# Fitting an antibody to an acidic helical surface

A helical surface rich in glutamate poses a chemical problem for a binder. Carboxylates are costly to take out of water, yet the hydrocarbon stems beneath them and the leucines between them offer useful packing. The target here, a ribbon-helix-helix domain-containing protein from Hyphomicrobiales, presented such a surface, followed by a highly charged tail.

Target sequence: MTVKRSLSIRGHRTSITLEEAFWRRLNALARERSITTAELVAEIDGARDAKVNLSSALRVHLLEEALERQKDESGSRDRDPL

Starting antibody Fv: VH: QVQLKESGPGLVAPSQSLSITCTVSGFSLARRYINWVRQPPGKGLEWLGMIEILGATVYNSALKSRLSISKDNSKSQVFLKMNSLHTDDTARYYCARRRQYVFDYWGQGTTLTVSS VL: DIQMTQSPASLSASVGETVTITCRASGNINKRLAWYQQKQGKSPQLLVYYASNLADGVPSRFSGSGSGTQYSLKINSLQPEDFGSYYCQHHMVFFTTFGGGTKLEIK

Here is the predicted structure of the unmutated complex.
């Protein structure tokens, strides 16, 4: 089920439509980065190819983040402290 | 053990193109972002661009028209191409792994000299 | 676009002294700032992430601090191996900007 949300981005109201799971993950990611959801969306909007729909760019970014976090089956040295 | 190593041509004439390969080991390009950074002799670091896990690219806006980044996950290689070289492109070129938005591992860099 | 101003551009100090290097952002960057050390002839290495967290293996004489637009790297009791160049980095989701660098030389 998609849900429409209104956000203020760079002084403009912008609507995005996301499935609830993507919306919850987007909010969680913003909190992890200590920024607002609107700020996170603004960064993704500014970086996206103009041909790519904003809601689609958000879903792709969330997939990118999930892939970066995925644990390796062999036990991951990638998770070592920074 | 995480490692990155750049390999490039060393010396190139102006107006030609640069191609540098970053070979990685100890991690998968299917799970990490790779960035390119250059440093002219005696000067600071300049970010060039990044390739994302799924292959999308982001470039420094001042250089975007001349840059192309690509990768081959199966070969653990990332490629930087730069067209229309100038002598000002003389620099040490690094690839670096991004994790949590910072560059936690860097290659040793490879020097490009652009000279007539 | 956020601009990063790093100061001083160069600094001379003796072993045992304490030094502070600063980065100023043109707008609030919410601690999305890292510090890198580059020794002469070597690649940069991560020192500090998220303004104040020491990377693994970094000596405790290094500390990062700051918020908003003002950030600092402090090096207590300088050692011979600390001389080199230091760079701050503002990182966004995609784009990254380095400060101009600070060269730390032995007096």
């Amino acid at each position: 089920m998609t849900v429409k949300r209104s956000l203020s981005i760079r002084g403009h109201r912008t609507s995005i439509t996301l499935e609830e799971a993507f919306w919850r993950r987007l909010n969680a990611l913003a909190r992890e980065r200590s920024i607002t959801t609107a700020e996170l969306v603004a960064e993704i909007d500014g970086a996206r190819d103009a041909k790519v729909n904003l809601s689609s760019a958000l879903r792709v970014h969330l997939l990118e983040e999930a892939l970066e976090r995925q644990k390796d089956e062999s036990g991951s040295r990638d998770r070592d402290p920074l | 053990q995480v490692q990155l190593k750049e390999s490039g041509p060393g010396l190139v004439a102006p107006s030609q193109s640069l191609s540098i390969t970053c070979t990685v080991s100890g991690f998968s390009l299917a799970r990490r972002y790779i960035n390119w950074v250059r440093q002219p002799p005696g000067k600071g670091l300049e970010w060039l661009g990044m390739i994302e896990i799924l292959g999308a690219t982001v470039y420094n806006s001042a250089l975007k028209s001349r840059l192309s980044i690509s990768k081959d996950n199966s070969k653990s290689q990332v490629f930087l191409k730069m067209n229309s070289l100038h002598t000002d492109d003389t620099a040490r070129y690094y690839c670096a792994r991004r994790r949590q938005y910072v560059f936690d591992y860097w290659g040793q860099g490879t020097t490009l000299t652009v000279s007539s | 676009d956020i601009q990063m101003t790093q100061s001083p551009a160069s600094l001379s100090a003796s072993v045992g002294e304490t030094v502070t290097i600063t980065c100023r952002a043109s707008g609030n960057i919410n601690k999305r700032l890292a510090w890198y050390q580059q020794k002469q002839g070597k690649s940069p290495q991560l020192l500090v992430y998220y303004a104040s967290n020491l990377a693994d293996g970094v000596p405790s004489r290094f500390s990062g601090s700051g918020s908003g637009t003002q950030y600092s790297l402090k090096i207590n009791s300088l050692q011979p191996e600390d001389f080199g160049s230091y760079y701050c980095q503002h990182h966004m989701v995609f784009f990254t900007t380095f400060g101009g660098g600070t060269k730390l030389e032995i007096k």

All structures, and all gains, losses and ties in binding, were computed rather than measured. Each mutant was made from the best design so far, the incumbent, and compared with it. Antibody residues are labelled heavy or light, and unlabelled residues belong to the target. Numbering is sequential along each chain.

## Heavy F27->L, R31->G, R97->L and light R32->K

These four mutations, which removed three arginines, were strongly disfavored by the calculation. Heavy R31 in CDR-H1 and heavy R97 in CDR-H3 had both formed salt bridges with D78, which glycine and leucine could not supply. In a shifted pose, light K32 contacted R33 in place of E43, and heavy L27 lay against L82. Lost charge pairing was a plausible cause, although no mutation was isolated.

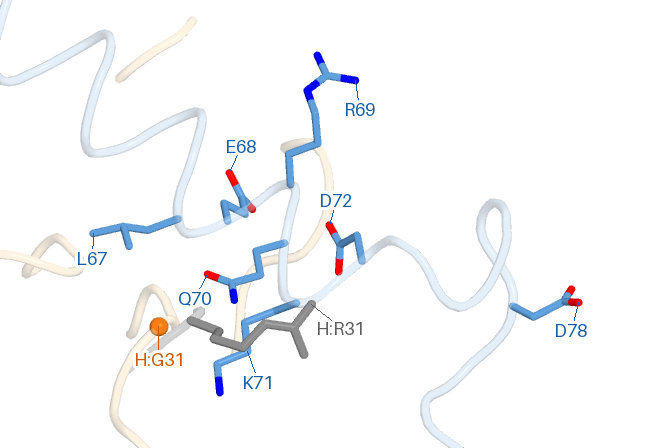
Heavy R31->G is shown with the old side chain gray, the new residue orange and target residues, including Q70 and D78, blue. Dashes in these pictures mark polar contacts in a single prediction; the text follows the consensus of the predictions, so the two can differ.

## Light M92->R

Arginine at this CDR-L3 position was predicted to improve binding, and the mutant became the incumbent. Methionine had rested against E43, whereas arginine only grazed it. Elsewhere, heavy Y33 gained a hydrogen bond to E65, and heavy R31 lost both its bridge to D78 and its proximity to the like-charged R79. Added positive charge may have suited the acidic surface, but the local contacts did not explain the gain.

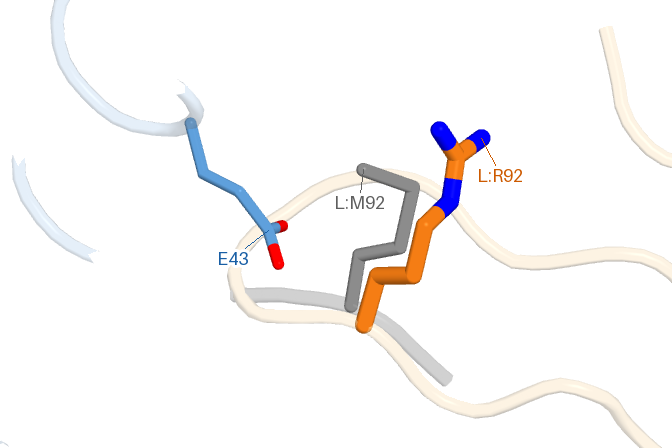
Light M92->R is shown beside E43.

## Heavy R31->Q, L54->F, R98->Q and R99->Q

With three arginines turned to glutamine and a CDR-H2 leucine enlarged, predicted affinity decreased sharply. Heavy L54 had nestled against L63, E64 and L67, while heavy R99 had hydrogen-bonded to the tail's backbone. The mutant could not be placed reliably, so the cause remained unresolved.

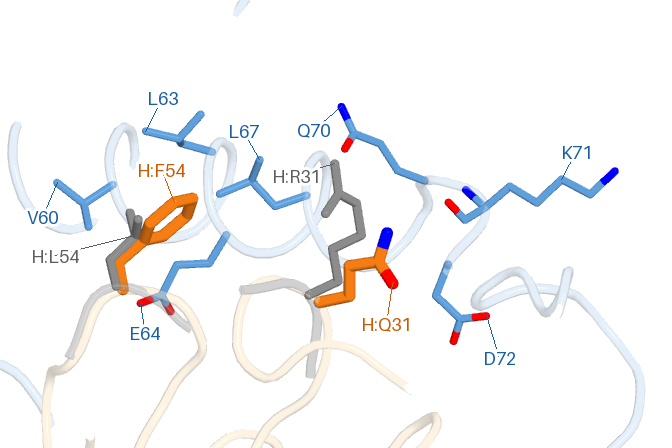
Heavy L54->F and R31->Q are laid onto the incumbent's pose near L63, E64, L67 and Q70.

## Light V93->W

Tryptophan in CDR-L3 was predicted to impair binding. Valine had contacted L40 and E43, with a hydrogen bond from its backbone to the latter. Tryptophan kept L40 but exchanged E43 for R33, suggesting that the large ring could not sit as valine had.

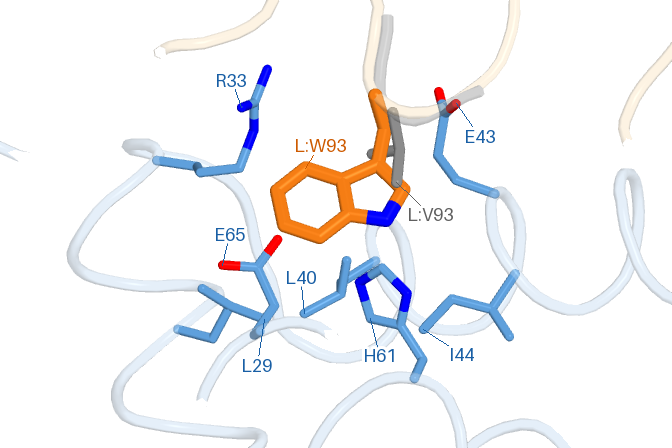
Light V93->W is shown among R33, L40 and E43.

## Heavy R31->S, G55->K and light R92->H, V93->H

This combination was disfavored by the calculation. Both histidines formed hydrogen bonds, light H92 to E43 and light H93 to R33, H61 and E65. However, the valine's contacts with L40 and E43 disappeared, heavy S31 lost the arginine's packing, and heavy K55 scarcely reached E64. The new polar bonds may not have repaid the cost of shedding water and losing packing.

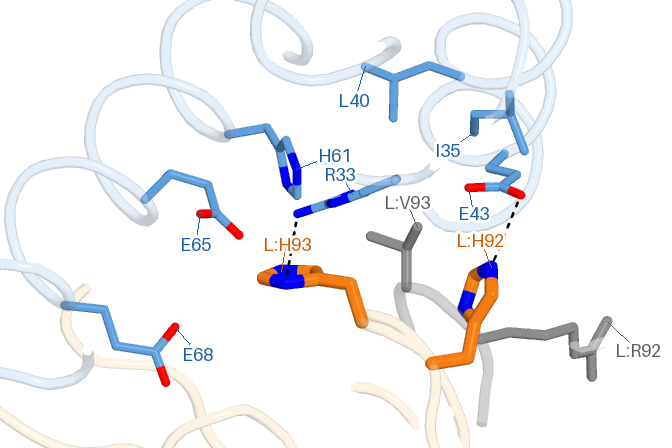
Light V93->H and R92->H are shown with R33, E43, H61 and E65.

## Heavy Q100->G

Removing this CDR-H3 side chain left predicted affinity essentially unchanged, and the incumbent stayed. Glutamine had bonded to the backbone of D78 and D80 and touched L82. Either these tail contacts contributed little, or new ones, such as heavy R99 with R79, compensated.

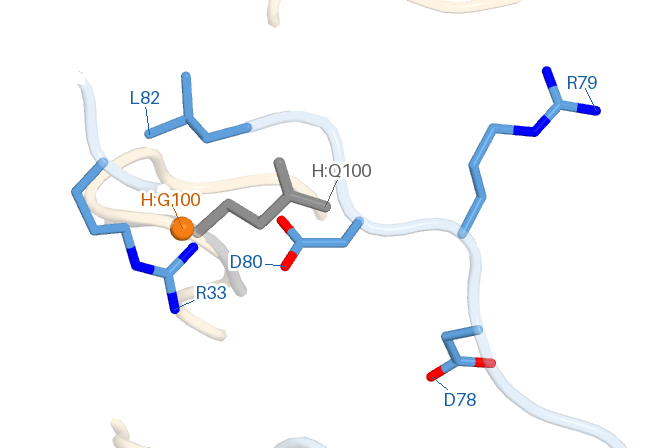
Heavy Q100->G is shown near D78, D80 and L82.

## Heavy Y33->I

Predicted affinity decreased when isoleucine replaced this CDR-H1 tyrosine. The ring had lain against E68 while the hydroxyl bonded to E65, but isoleucine only brushed E64 and E68. Because ring and hydroxyl vanished together, either could have accounted for the loss.

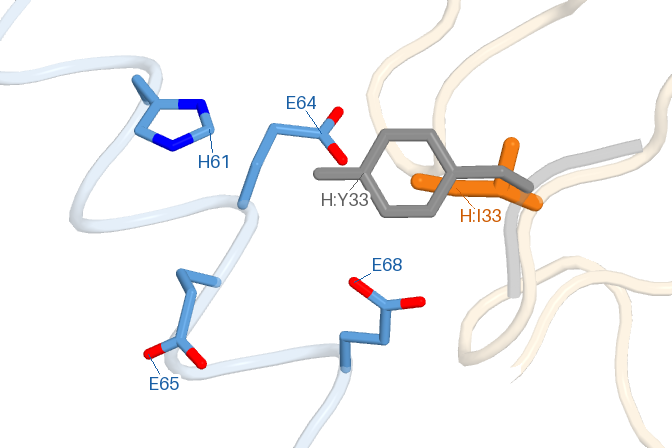
Heavy Y33->I is shown facing E64, E65 and E68.

## Heavy R31->Q, I53->L, L54->D and light F94->L

Together these mutations were predicted to impair binding severely. Heavy I53 and heavy L54 had covered the patch around L67, and light F94 the patch formed by I44, A47 and H61. The mutant adopted a different pose in which all three positions left those partners. Placing aspartate beside E64 and two leucines was a likely contributor, since it offered repulsion in place of hydrophobic packing.

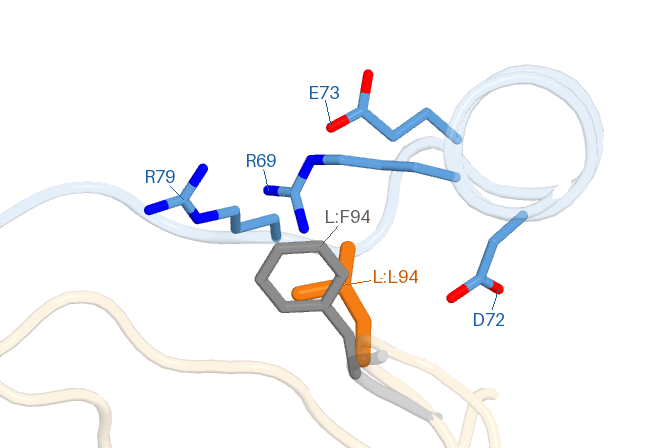
Light F94->L is shown near D72 and E73, with the old binder laid onto the new pose.

## Heavy R98->D, R99->K, V102->Y and light R92->H

These changes to both CDR3 loops were heavily disfavored by the calculation. Heavy R98 had sat near E65 and E68, while heavy R99 and heavy V102 had touched the tail. Aspartate might have been repelled by those glutamates, but no dependable pose emerged to test the idea.

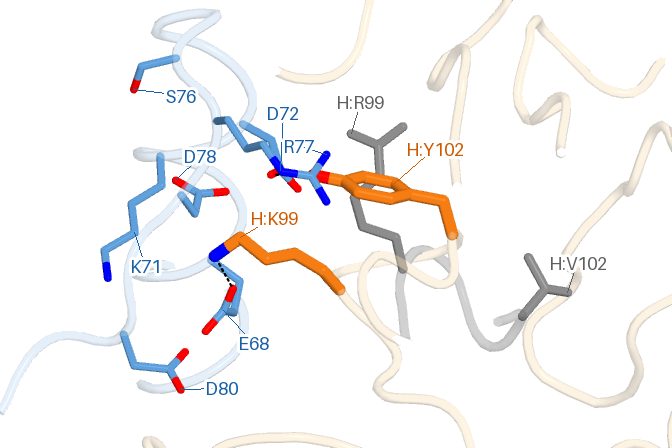
Heavy R99->K and V102->Y are shown with E68, R77, D78 and D80.

## Light R32->W, A55->V, V93->R and F94->H

Predicted affinity decreased greatly with this set, which spanned all three light-chain CDRs. Light W32 gave up the salt bridge to E43, light R93 brought positive charge close to R33, and light H94 lost contact with H61. Any of these could have outweighed the new packing of light V55 against L82.

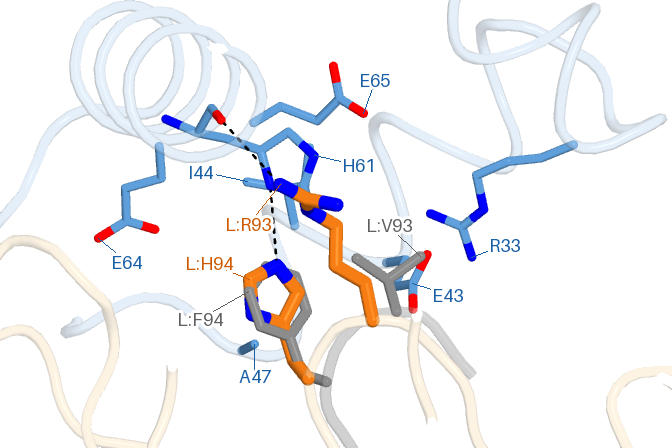
Light V93->R and F94->H are shown among R33, E43, I44 and H61.

## Heavy R31->N

Asparagine in CDR-H1 was neutral in the calculation, so the incumbent stood. Arginine's packing against L67, Q70 and D72 gave way to hydrogen bonds with Q70 and the L67 backbone. This position apparently did not need a charge.

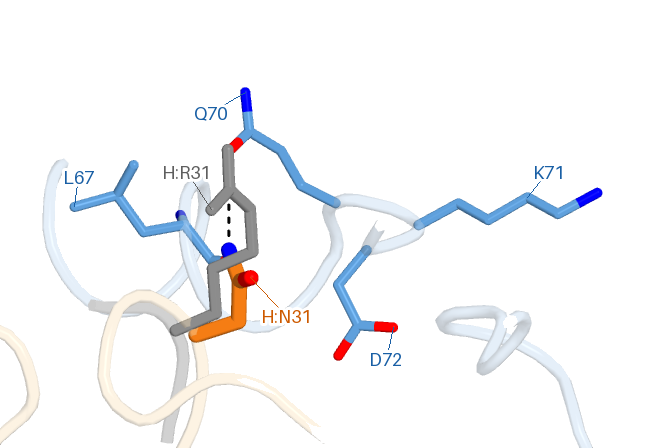
Heavy R31->N is shown beside L67, Q70 and D72.

## Heavy F27->N, R31->V and light Y50->S, D56->I

These CDR-H1 and CDR-L2 mutations left predicted affinity about the same and were not kept. Light S50 lost the contact with S34, but light I56 gained packing against P81 and L82. Heavy N27 bonded to E73 through its backbone, and heavy V31 still touched Q70 and D72. The effects may have been small or may have cancelled.

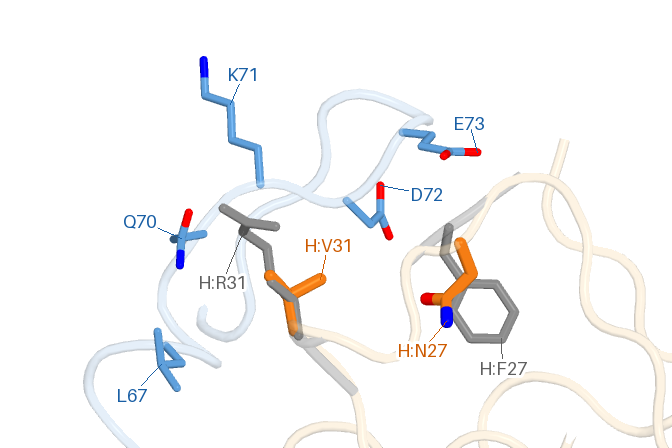
Heavy R31->V and F27->N are shown near Q70, D72 and E73.

## Heavy G26->D, Y33->S, Y101->W and light V93->I

This group was predicted to impair binding. Light I93 preserved valine's contacts, heavy W101 added I35 to its contact with R33, and heavy D26 stayed at the margin. Heavy S33 lost the E65 bond and the E68 packing, making it the leading suspect given the earlier isoleucine result there.

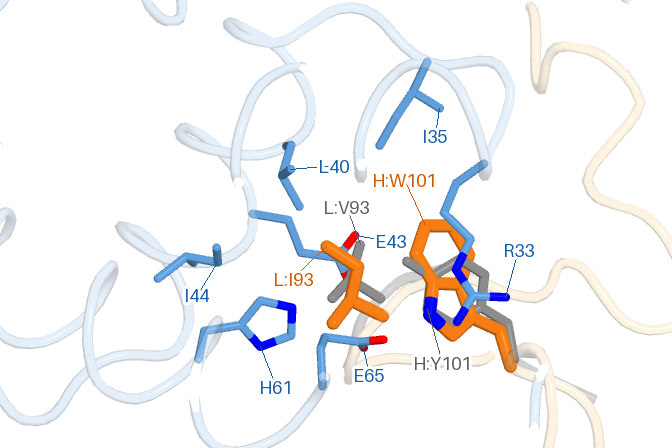
Light V93->I and heavy Y101->W are shown with R33, I35, L40 and E43.

## Heavy R31->N, E52->R, A56->L and R99->Q

This mutant was favored by the calculation, and all four mutations passed into the new incumbent. In CDR-H2, heavy E52 had pressed a negative charge against E64, whereas arginine formed a salt bridge there. Heavy Q99 left the tail to lie against E68, heavy N31 touched Q70, and heavy L56 found no lasting partner. Turning repulsion into attraction was the most evident explanation, though that mutation was not tested alone.

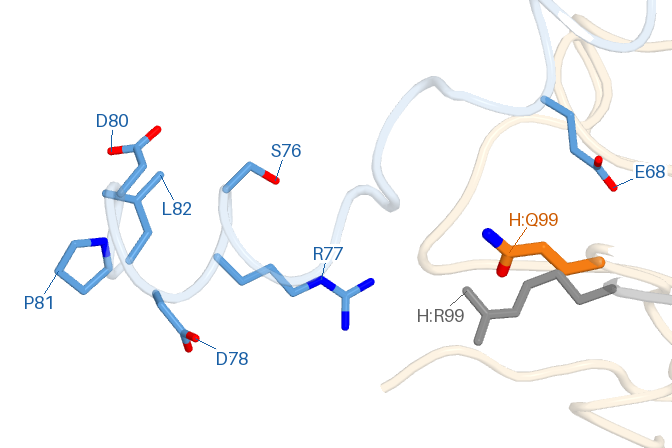
Heavy R99->Q is shown with E68 and tail residues including R77, D80 and L82.

## Heavy A30->S

Adding a hydroxyl here in CDR-H1 made no clear difference to predicted affinity, and alanine was retained. Both side chains merely skimmed L67, consistent with a peripheral position.

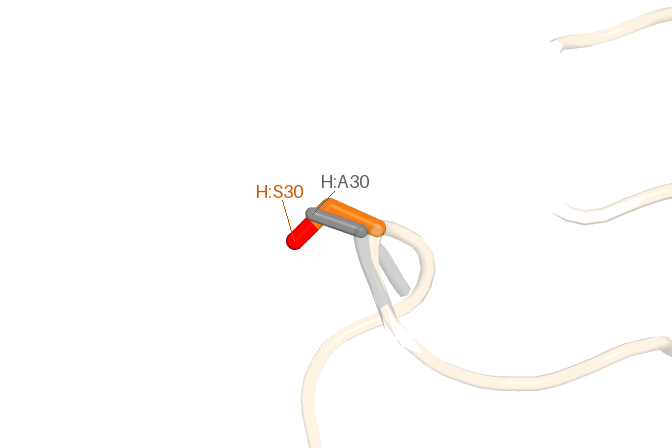
Heavy A30->S is shown with no target residue close enough to draw.

## Heavy Y33->F

Phenylalanine in place of tyrosine was neither favored nor disfavored by the calculation, and tyrosine stayed. The hydrogen bond to E65 disappeared, but the ring still covered E64 and E68. Set beside the isoleucine and serine mutants, this suggested that aromatic packing mattered more than the hydroxyl.

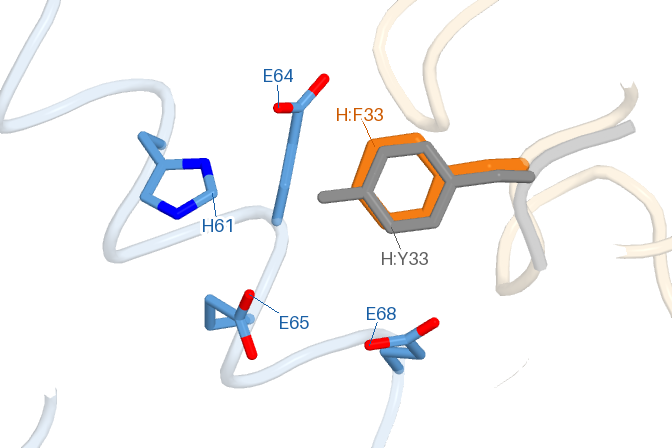
Heavy Y33->F is shown against E64, E65 and E68.

## Heavy R52->H

Predicted affinity decreased when histidine replaced the new CDR-H2 arginine. Histidine still touched E64 but offered a hydrogen bond in place of the salt bridge, and heavy Q99 lost its packing against E68. Because histidine is mostly uncharged at neutral pH, the result supported a preference for positive charge here.

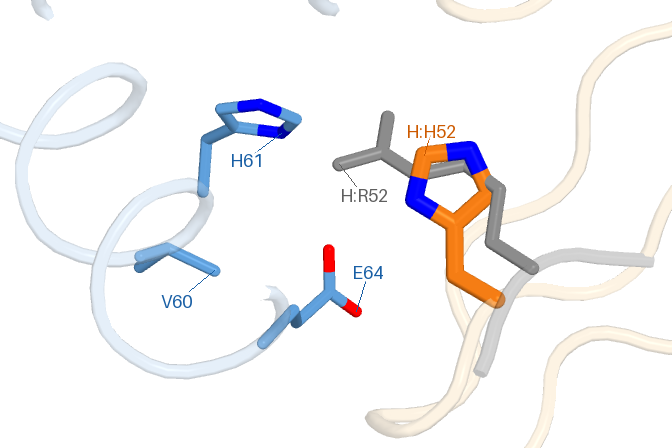
Heavy R52->H is shown with V60, H61 and E64.

## The final design and what the target favored

The best design combined light M92->R with heavy R31->N, E52->R, A56->L and R99->Q. Its predicted affinity was far above that of the starting antibody, and its interface was modelled with confidence.

Final sequence: VH: QVQLKESGPGLVAPSQSLSITCTVSGFSLANRYINWVRQPPGKGLEWLGMIRILGLTVYNSALKSRLSISKDNSKSQVFLKMNSLHTDDTARYYCARRQQYVFDYWGQGTTLTVSS VL: DIQMTQSPASLSASVGETVTITCRASGNINKRLAWYQQKQGKSPQLLVYYASNLADGVPSRFSGSGSGTQYSLKINSLQPEDFGSYYCQHHRVFFTTFGGGTKLEIK

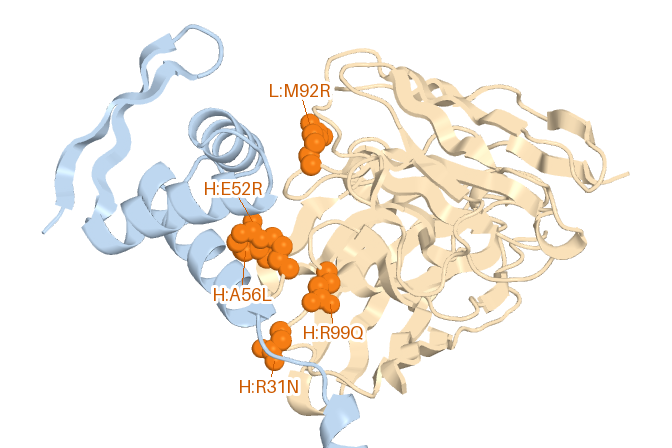
The final complex is shown with the target pale blue, the binder pale orange and side chains that differ from the start as orange spheres.

The predictions favored positive charge placed opposite particular carboxylates. The best-supported pair was heavy R52 with E64, while light R32 bridged to E43, and heavy R32 and heavy R97 to D72. Arginine was also preferred to methionine at light 92, beside E43, although it formed no salt bridge.

Around these charges, the favored design packed an aromatic ring at heavy 33 against E64 and E68, aliphatic side chains at heavy 53 and 54 around L67, a compact residue at light 93 against E43, and phenylalanine at light 94 against I44, A47 and H61. Heavy 30, 31 and 100 tolerated substitution, and contacts with the end of the tail appeared dispensable.

The predictions argued against losing the ring at heavy 33, giving up the charge at heavy 52, or putting tryptophan at light 93. Less directly, through combined mutants, they also discouraged acids near E64 and E68, positive charge beside R33, and the removal of several salt bridges at once.